# Mutations in an antibody Fv modelled against a Streptosporangiaceae acyl carrier protein

Target, the acyl carrier protein: MDESRASIAAVISCTVAQVTGRESPREDPHLNLLDDFGVDSLALLEVVEILEKRFQVTIPDEDTGQMRTLGDLMSVLQRLTDPTSLRHR

Starting Fv: VH: QVHLQQSGAELLRPGTSVKMSCKASGYDFTDGPIGWTKQRPGHGLEWIGDINPEFGIINYNEKFKGKATLTADKSSSTAYMQFSSLTSEDSAIYYCARNDYYGISSGRDYYWGQGTSVTVSS VL: DIILTQDELSNPVTSGESVSISCRSSKSLEGRLGRQFLNWFLQRPGQSPQLLIYLASNRASGVSDRFSGSGSGTDFTLEISRVKAEDVGVYYCQQDRENPYTFGGGTKLEIK

In silico complex, binder last:
């Protein structure tokens, strides 16, 4: 999963750029989605919807409602794409 | 231009297996999943599953679990589907298809291969 | 599994007429953004399916404006205005809201 963390970060950055029309964000997990990337509530839902299709997962509404940083998105996707977690689903 | 080129028609005996291919060109093969769909006359269209070539994530229609095996080879930009223990019920046309990037693009499309005809006869 | 039901057209259609094709879903196809995960495909004789409409109402690239989609939740409609010979084939609705993705049984369009 550590090797795929970089791939997940790249896909998230590309998706944020698609939704916001801005340059791809730095892949710093501490950056704030709203303050640093302009990802408001509607943009976040769009980012999540795209990521669900690109990763072939369902992101729970609870996780979406708690997302504040790039790292929050990365952590949720790492969990949902982890083969061990897919086994328990 | 996005293009999906499928392998040629197969005539097979019951109890054997087949592996068919779907070679992609005109886009980055690792960008998004490729799906597979079965079409038999009188039975419409049945989605079999999809595979994400970048992350190896595979979703199967439960009906085809154990029957179908999806794989992808990034180096050749080719997706594969293997069917095992063939029966006459497996005689069909099999399509691969790619949904374009889902997002804010106004030009989203589905790109279908030409189909691979499989005939299973005794 | 989500079941999609398509009605048959009762008669062949006269060239130049408008036709409506229905698709009903056993479960809502609405996502959290209100997008409707319902697509329409045309399969012409001897060809692969071709996307016409995605997300219930958006025309795919290169598709004539004679095609329009509408509906939400469980009830969806494809409208074809000024039907032409090139529109002959089978129209399928398909949902990609949840696994397994499923197709309607198809609606055959014939021109007299």
């Amino acid at each position: 999963m550590d090797e795929s963390r970089a791939s997940i970060a790249a896909v998230i950055s590309c998706t944020v750029a698609q939704v916001t029309g801005r340059e791809s964000p730095r892949e710093d997990p501490h950056l704030n989605l709203l303050d640093d990337f302009g990802v408001d509530s509607l943009a976040l839902l769009e980012v999540v919807e795209i990521l669900e299709k690109r990763f072939q997962v369902t992101i729970p509404d609870e996780d979406t409602g708690q997302m504040r940083t790039l790292g929050d998105l990365m952590s949720v996707l790492q969990r949902l794409t982890d083969p061990t977690s897919l086994r328990h689903r | 231009q996005v293009h999906l080129q499928q392998s040629g028609a197969e005539l097979l005996r019951p109890g054997t297996s087949v592996k068919m291919s779907c070679k992609a060109s005109g886009y980055d093969f690792t960008d998004g999943p490729i799906g597979w769909t079965k079409q038999r006359p009188g039975h419409g269209l049945e989605w079999i599953g999809d595979i994400n070539p970048e992350f190896g994530i595979i979703n199967y229609n439960e009906k085809f679990k154990g029957k179908a095996t999806l794989t992808a080879d990034k180096s050749s930009s080719t997706a594969y589907m293997q069917f095992s223990s063939l029966t006459s019920e497996d005689s069909a046309i099999y399509y691969c298809a790619r949904n374009d990037y889902y997002g804010i693009s106004s030009g989203r499309d589905y790109y279908w291969g030409q189909g691979t005809s499989v005939t299973v006869s005794s | 599994d989500i079941i999609l039901t398509q009605d048959e057209l009762s008669n062949p259609v006269t060239s130049g007429e408008s036709v409506s094709i229905s698709c009903r879903s056993s479960k809502s196809l609405e996502g959290r953004l209100g997008r409707q995960f319902l697509n329409w495909f045309l399969q012409r004789p001897g060809q692969s399916p071709q996307l016409l409409i995605y997300l219930a109402s958006n025309r795919a690239s290169g598709v004539s404006d004679r095609f329009s989609g509408s509906g939400s939740g469980t009830d969806f409609t494809l409208e074809i205005s000024r039907v032409k010979a090139e529109d002959v084939g089978v129209y399928y609705c398909q949902q990609d809201r949840e696994n397994p993705y499923t197709f309607g049984g198809g609606t055959k369009l014939e021109i007299k």

Residues are numbered sequentially along each chain, not by an antibody scheme. All structures and binding outcomes here are computed predictions rather than measurements.

The site centres on a target helix carrying the acidic Glu46, Glu49 and Glu52, followed by the basic Lys53 and Arg54, and on the adjoining loop with Gln56. Light-chain CDR-L1 faces the acidic stretch, while heavy-chain CDR-H2 covers Gln56 and nearby Ser7, Ile8 and Phe55. Each round is compared with the reference, the best design so far.

## The acidic helix and the Gln56 loop

Round 1 combines heavy-chain Ile51 to Val with light-chain Arg32 to Gly, and scores below the starting design. Ile51 only grazes target Gln56, whereas Arg32 forms salt bridges with target Glu52 and Asp61 and hydrogen-bonds to the Ile59 backbone. Losing this charge pairing is a plausible cause, but the mutations are not separated and the variant cannot be placed reliably on the target.

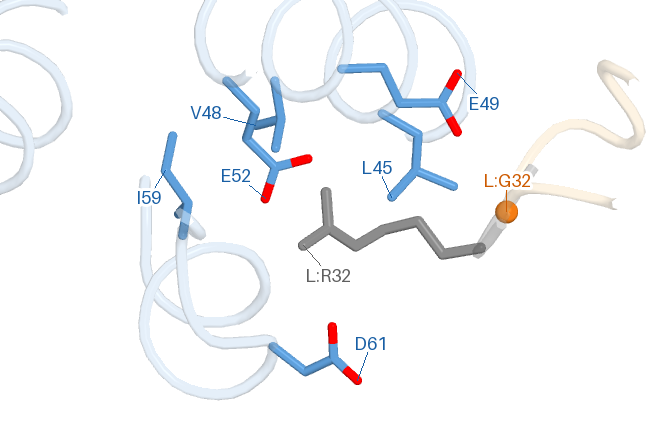
Light-chain Arg32 to Gly near target Glu52, Ile59 and Asp61, with the old side chain gray, the new one orange and target residues blue. Throughout, dashed lines are the polar contacts of just the one model drawn; some don't hold up in repeat predictions, and the text doesn't count them.

In round 2, heavy-chain Ile57 to Val ranks higher and becomes the reference. The shorter side chain still rests against target Gln56 and Thr81, and its backbone still bonds to Gln56. Contact with target Phe55 disappears, as does that between heavy-chain Tyr102 and target Ile50, so the contacts do not explain the gain.

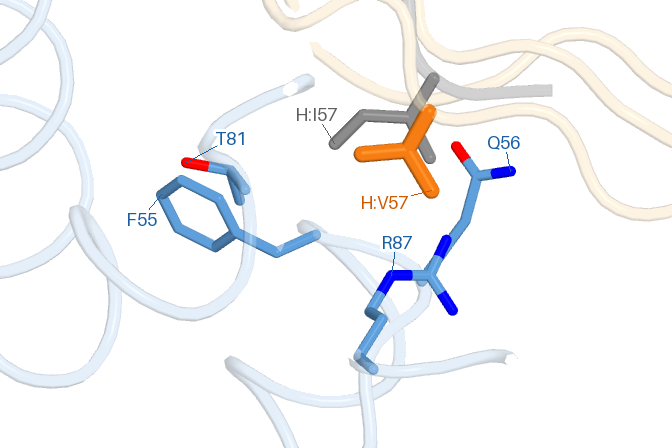
Heavy-chain Ile57 to Val beside target Phe55, Gln56 and Thr81.

Round 3, heavy-chain Asp31 to Tyr with heavy-chain Asp50 to Glu, is predicted to be deleterious. Tyr31 lies against target Arg54 but cannot reproduce the aspartate's salt bridge. Glu50 stays beside target Gln56, bonding through its backbone where Asp50 uses its side chain. Either change could be responsible.

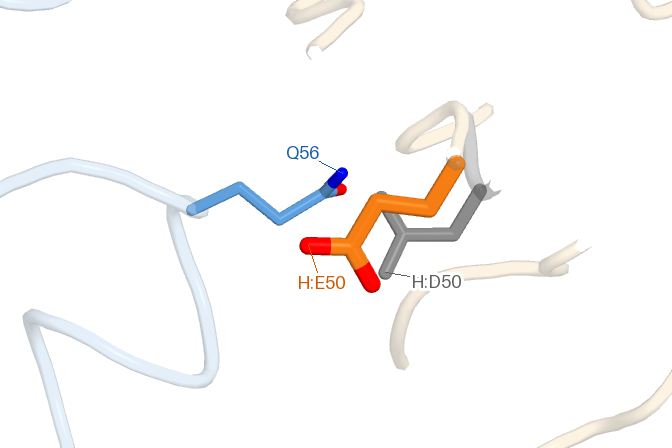
Heavy-chain Asp50 to Glu beside target Gln56.

With light-chain Asn99 to His in round 4, the modelled interaction gets stronger, and the mutation is kept. Asn99, in CDR-L3, has no consistent partner, while histidine hydrogen-bonds to target Gln56. The larger polar ring probably reaches an amide that asparagine misses. Heavy-chain Pro33 also gains contact with target Arg54.

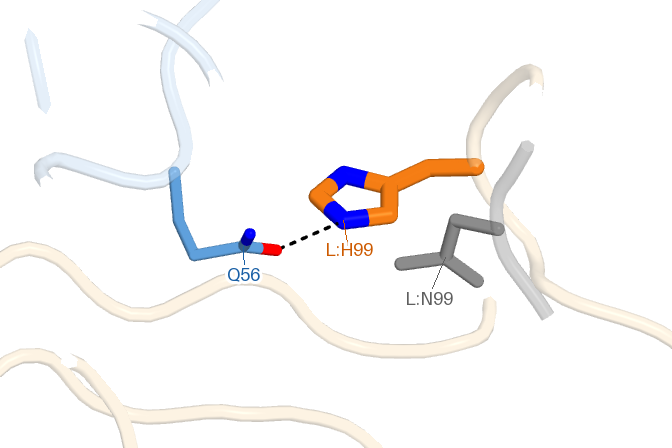
Light-chain Asn99 to His beside target Gln56.

Round 5 pairs heavy-chain Asn59 to Lys with light-chain Asp96 to Asn, and ranks lower. Position 96 keeps its backbone bond to target Lys53, but Lys59 merely leans on target Gln56, without the asparagine's bond to that residue's backbone. Heavy-chain Pro33, Phe55 and Val57 also lose contacts. The missing bond may matter, as may removing an acid near Lys53.

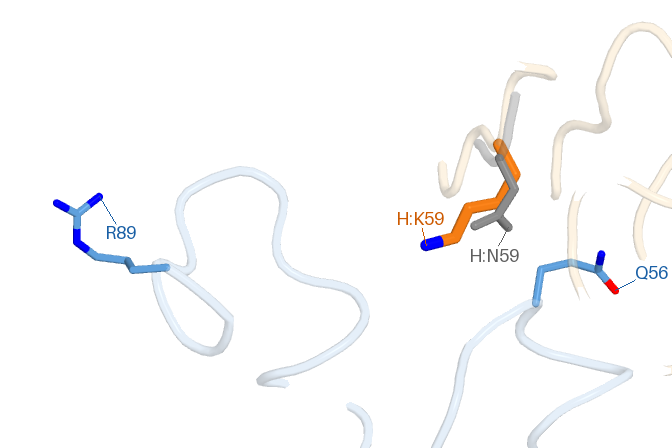
Heavy-chain Asn59 to Lys near target Gln56 and Arg89.

## CDR-H3 and CDR-L1 along the helix

Heavy-chain Tyr102 to Phe, in round 6, is predicted to be neutral and is not kept. Tyrosine touches target Gln18, Ile50 and Arg54. Phenylalanine sits against Ile50 and Lys53 and bonds to Gln18 through its backbone, suggesting that the hydroxyl is dispensable.

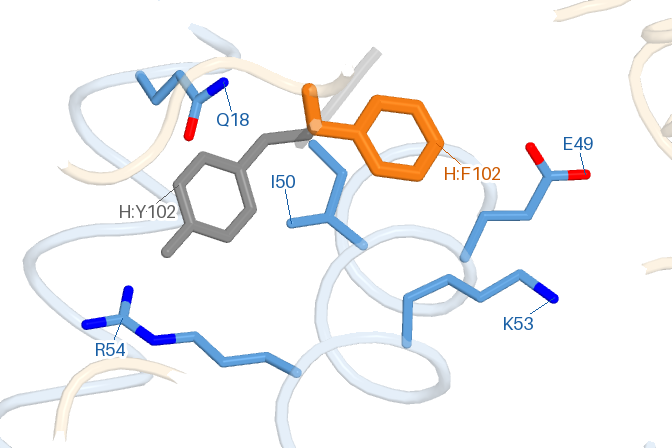
Heavy-chain Tyr102 to Phe among target Gln18, Ile50, Lys53 and Arg54.

Round 7 introduces heavy-chain Ile104 to Pro and light-chain Leu33 to Val. The pair scores above the reference and replaces it. Ile104 only brushes target Gln18 and Glu46, and proline has no regular partner. Val33 retains the leucine's contacts with target Leu45 and Glu46 and adds Leu42, while light-chain Arg32 gains contact with Val48 and Glu49, including a backbone bond to the latter. A smaller hydrophobic residue may let CDR-L1 settle closer to the helix, although the proline could also contribute.

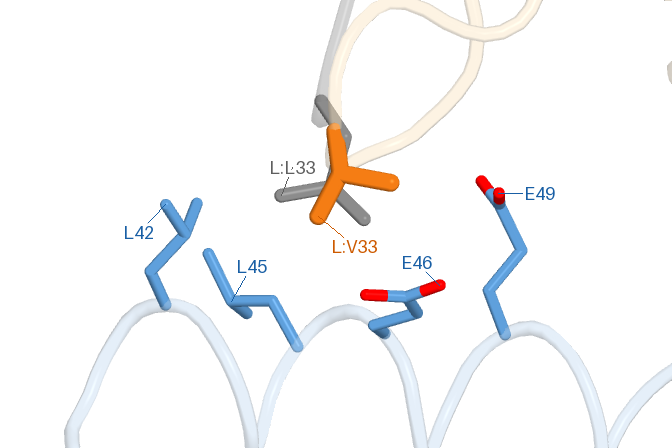
Light-chain Leu33 to Val beside target Leu42, Leu45 and Glu46.

In round 8, heavy-chain Pro104 to Arg with light-chain Val33 to Leu weakens the modelled interaction. The Leu42 contact and the recent gains of light-chain Arg32 vanish, consistent with a better fit for valine. However, Arg104 also brings positive charge close to target Arg54, so repulsion may share the cost.

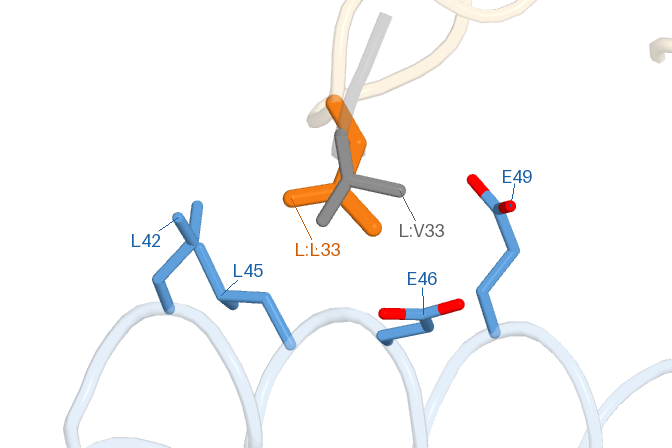
Light-chain Val33 to Leu beside target Leu42, Leu45 and Glu46.

Round 9, heavy-chain Arg108 to Gly, ranks level with the reference, which stays. Neither residue engages the target consistently, and although other CDR-H3 contacts shift, this side chain appears to contribute little.

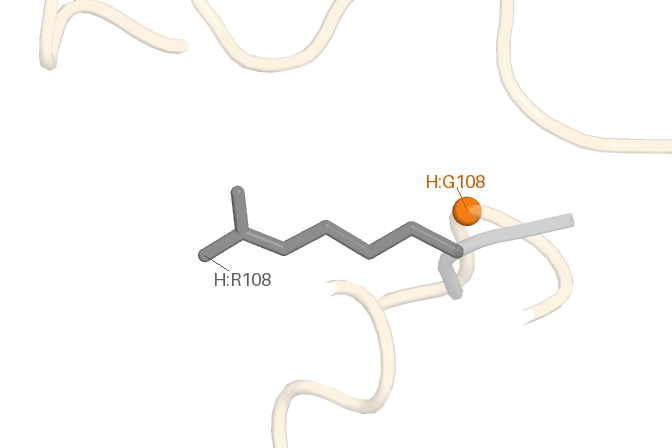
Heavy-chain Arg108 to Gly, with no target residue close enough to be drawn.

For heavy-chain Gly103 to Ile in round 10, the ranking is essentially unchanged and glycine is retained. Glycine skims target Gln18, and isoleucine skims Gln18 and Arg54. The added bulk apparently finds no pocket to fill.

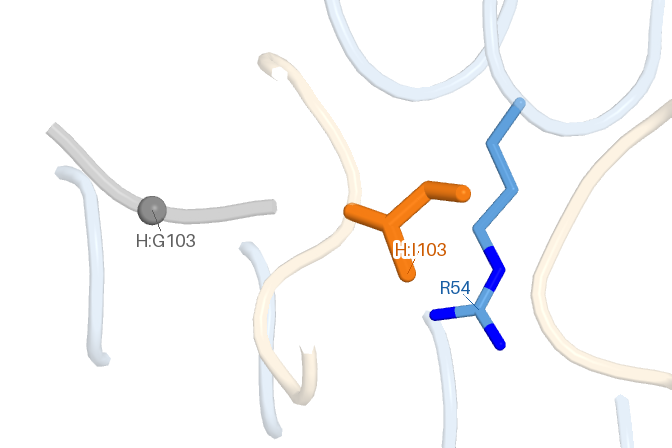
Heavy-chain Gly103 to Ile near target Arg54, with the old binder laid onto the new pose.

## Polar and charged positions around Arg54 and Gln56

Round 11 makes heavy-chain Asp50 to Tyr and heavy-chain Ile58 to Leu, and scores far below the reference. Tyr50 touches target Gln56, as aspartate does, while position 58 loses a marginal contact with target Arg89. Light-chain Arg97 loses its backbone bond to target Lys53. Together with round 3, this hints that larger residues fit poorly at position 50, though neither round isolates it.

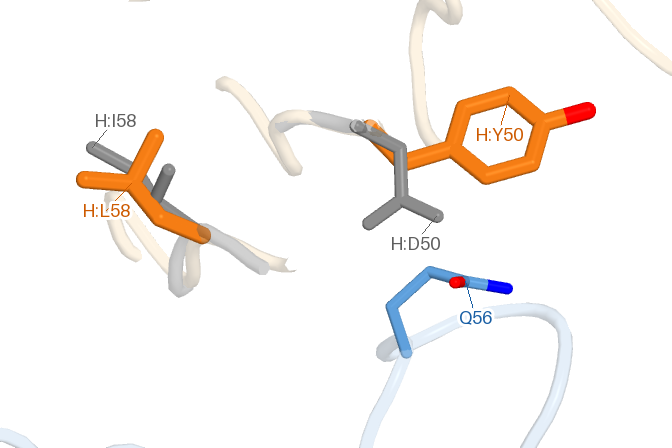
Heavy-chain Asp50 to Tyr and Ile58 to Leu, with target Gln56.

Heavy-chain Gly32 to Arg and light-chain Arg32 to Ile, together in round 12, are predicted to be strongly deleterious. The new heavy-chain arginine puts a like charge beside target Arg54, which glycine hardly reaches. The light-chain isoleucine touches target Leu45 and keeps the backbone bond to Glu49, but gives up the bonds to Glu52, Asp61 and Ile59. Both changes plausibly spoil the charge match.

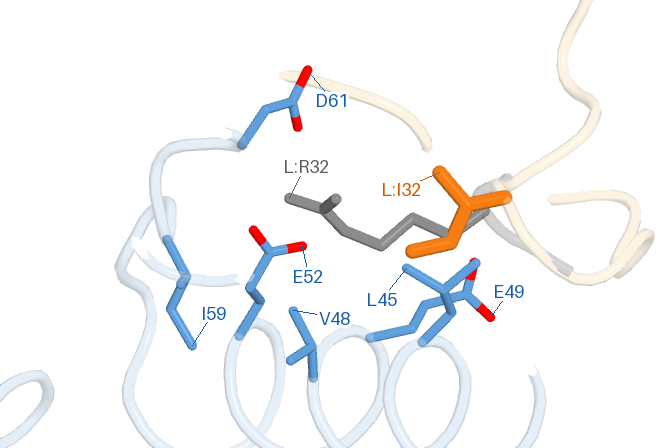
Light-chain Arg32 to Ile near target Leu45, Glu49, Glu52, Ile59 and Asp61.

In round 13, heavy-chain Asn59 to Asp ranks lower. Aspartate bonds to the side chain of target Gln56 instead of its backbone. Neighbouring residues gain backbone bonds to Gln56, but heavy-chain Phe55 loses target Ser7 and heavy-chain Val57 loses target Val57. Asparagine can donate a hydrogen bond and aspartate cannot, which may explain the rearrangement.

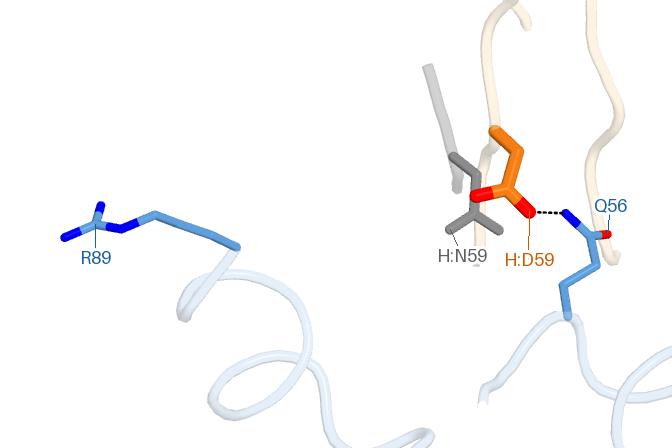
Heavy-chain Asn59 to Asp near target Gln56 and Arg89.

## CDR-H2 and its neighbouring loops

Round 14, heavy-chain Glu54 to Gln, scores about the same and is not carried forward. Glutamine remains against target Ser7 without the glutamate's hydrogen bond, so neither that bond nor the charge seems essential.

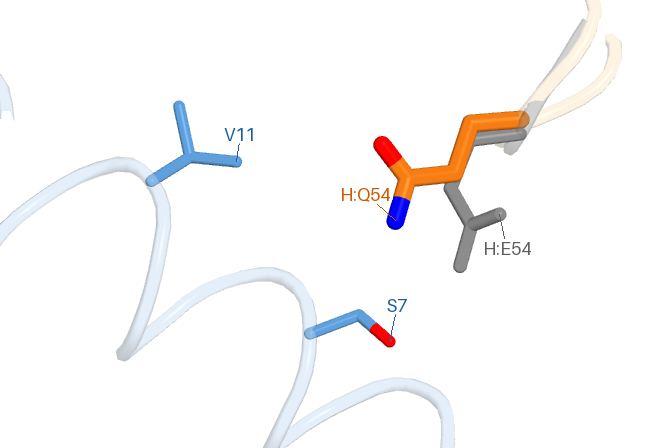
Heavy-chain Glu54 to Gln near target Ser7 and Val11.

With heavy-chain Phe55 to Asn in round 15, the modelled interaction gets much weaker. The ring spans target Ser7, Ile8, Phe55 and Thr81, whereas asparagine reaches only Thr81. New polar contacts elsewhere, including a salt bridge from heavy-chain Glu54 to target Arg54, do not compensate. This patch appears to need a large hydrophobic cover.

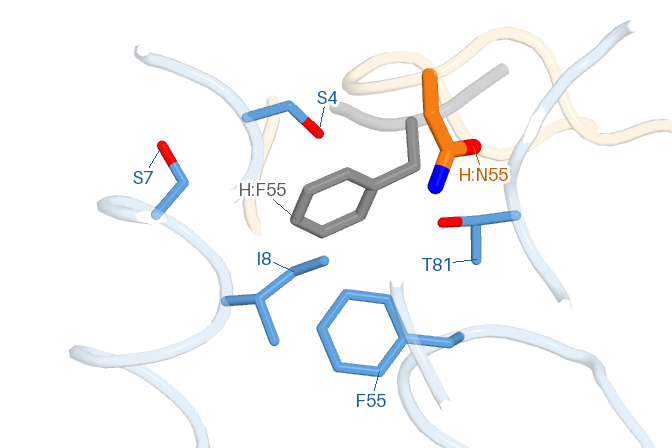
Heavy-chain Phe55 to Asn beside target Ser7, Ile8, Phe55 and Thr81.

Round 16 combines heavy-chain Phe55 to Gly with heavy-chain Tyr102 to Val, and ranks far lower. Glycine leaves the same patch exposed, only just reaching target Thr81, and Val102 contacts target Ile50 instead of Arg54. Given round 15, removing the Phe55 ring could suffice, leaving the effect of valine unknown.

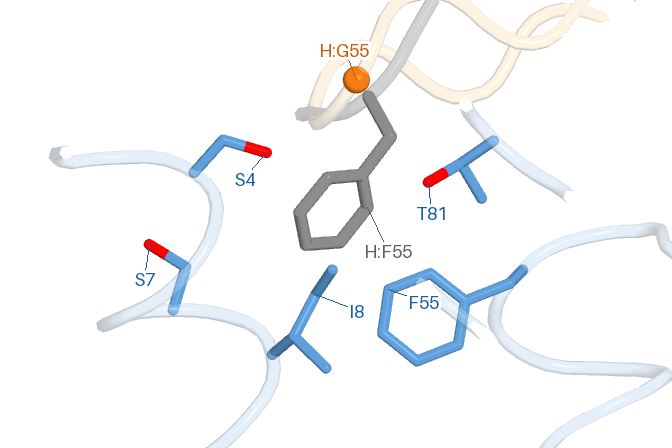
Heavy-chain Phe55 to Gly beside target Ser7, Ile8, Phe55 and Thr81.

In round 17, heavy-chain Asn59 to Met with heavy-chain Tyr102 to His scores below the reference. Histidine preserves the contact with target Arg54, but methionine trades the bond to the target Gln56 backbone for contact with Arg89. Heavy-chain Val57 again parts from target Val57. This resembles the other substitutions at position 59, though histidine may also play a part.

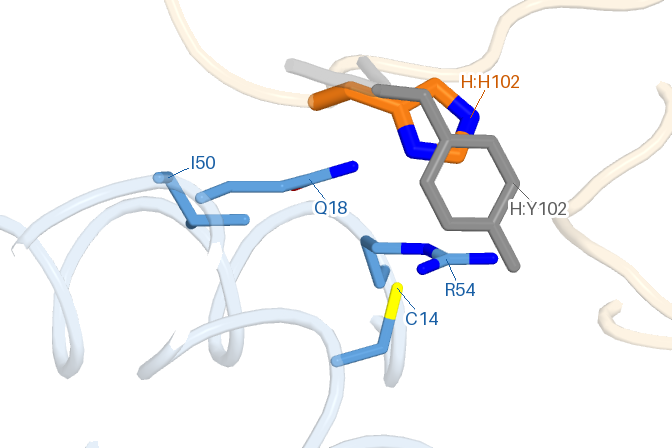
Heavy-chain Tyr102 to His near target Gln18, Ile50 and Arg54.

Round 18, heavy-chain Asp31 to Val with heavy-chain Asn59 to Asp, is predicted to be deleterious. Valine replaces the salt bridge to target Arg54 with nonpolar contact, and Asp59 again bonds to the side chain of target Gln56 rather than its backbone. Since Asp59 ranks lower on its own, no separate cost can be assigned to Val31.

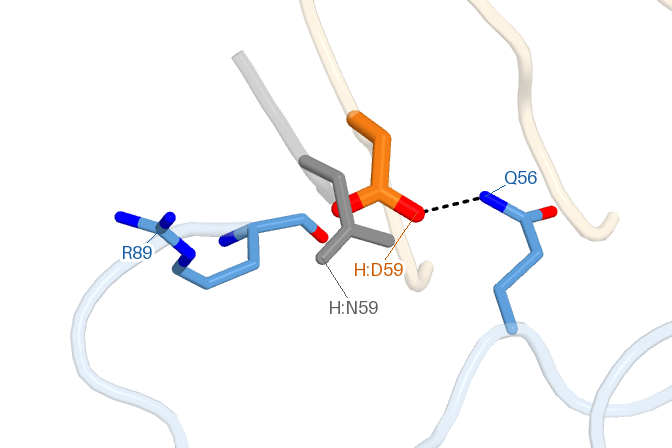
Heavy-chain Asn59 to Asp near target Gln56 and Arg89.

## The final design and the preferences of the site

The best design is that of round 7, which carries heavy-chain Ile57 to Val and Ile104 to Pro, and light-chain Leu33 to Val and Asn99 to His. It ranks far above the start, and its interface is predicted with moderate confidence.

Final Fv: VH: QVHLQQSGAELLRPGTSVKMSCKASGYDFTDGPIGWTKQRPGHGLEWIGDINPEFGVINYNEKFKGKATLTADKSSSTAYMQFSSLTSEDSAIYYCARNDYYGPSSGRDYYWGQGTSVTVSS VL: DIILTQDELSNPVTSGESVSISCRSSKSLEGRVGRQFLNWFLQRPGQSPQLLIYLASNRASGVSDRFSGSGSGTDFTLEISRVKAEDVGVYYCQQDREHPYTFGGGTKLEIK

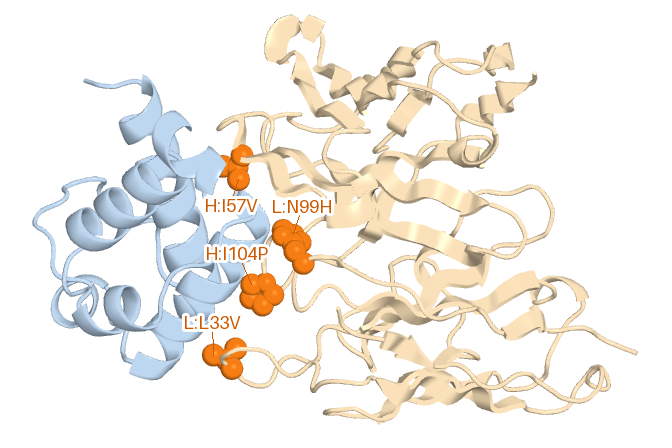
The final complex, with the target pale blue, the binder pale orange and side chains that differ from the start as orange spheres.

The predictions favor an aromatic residue at heavy-chain 55, covering target Ser7, Ile8, Phe55 and Thr81, with a compact valine at heavy-chain 57. Around target Gln56, they favor neutral hydrogen-bonding side chains: heavy-chain Asn59 for its backbone and light-chain His99 for its amide.

Along the helix, the favored design matches charges. Light-chain Arg32 meets target Glu52 and Asp61, the untested light-chain Arg35 meets Glu46 and Glu49, and heavy-chain Asp31 meets Arg54. Light-chain Val33 supplies a small hydrophobic contact with target Leu42 and Leu45. Heavy-chain 54, 103 and 108 tolerate the substitutions tried, and heavy-chain 102 accepts either tyrosine or phenylalanine.

The predictions argue most clearly against shrinking heavy-chain Phe55 or replacing heavy-chain Asn59. On the less direct evidence of paired mutations, they also disfavor removing light-chain Arg32, enlarging heavy-chain Asp50 and placing positive charge beside target Arg54.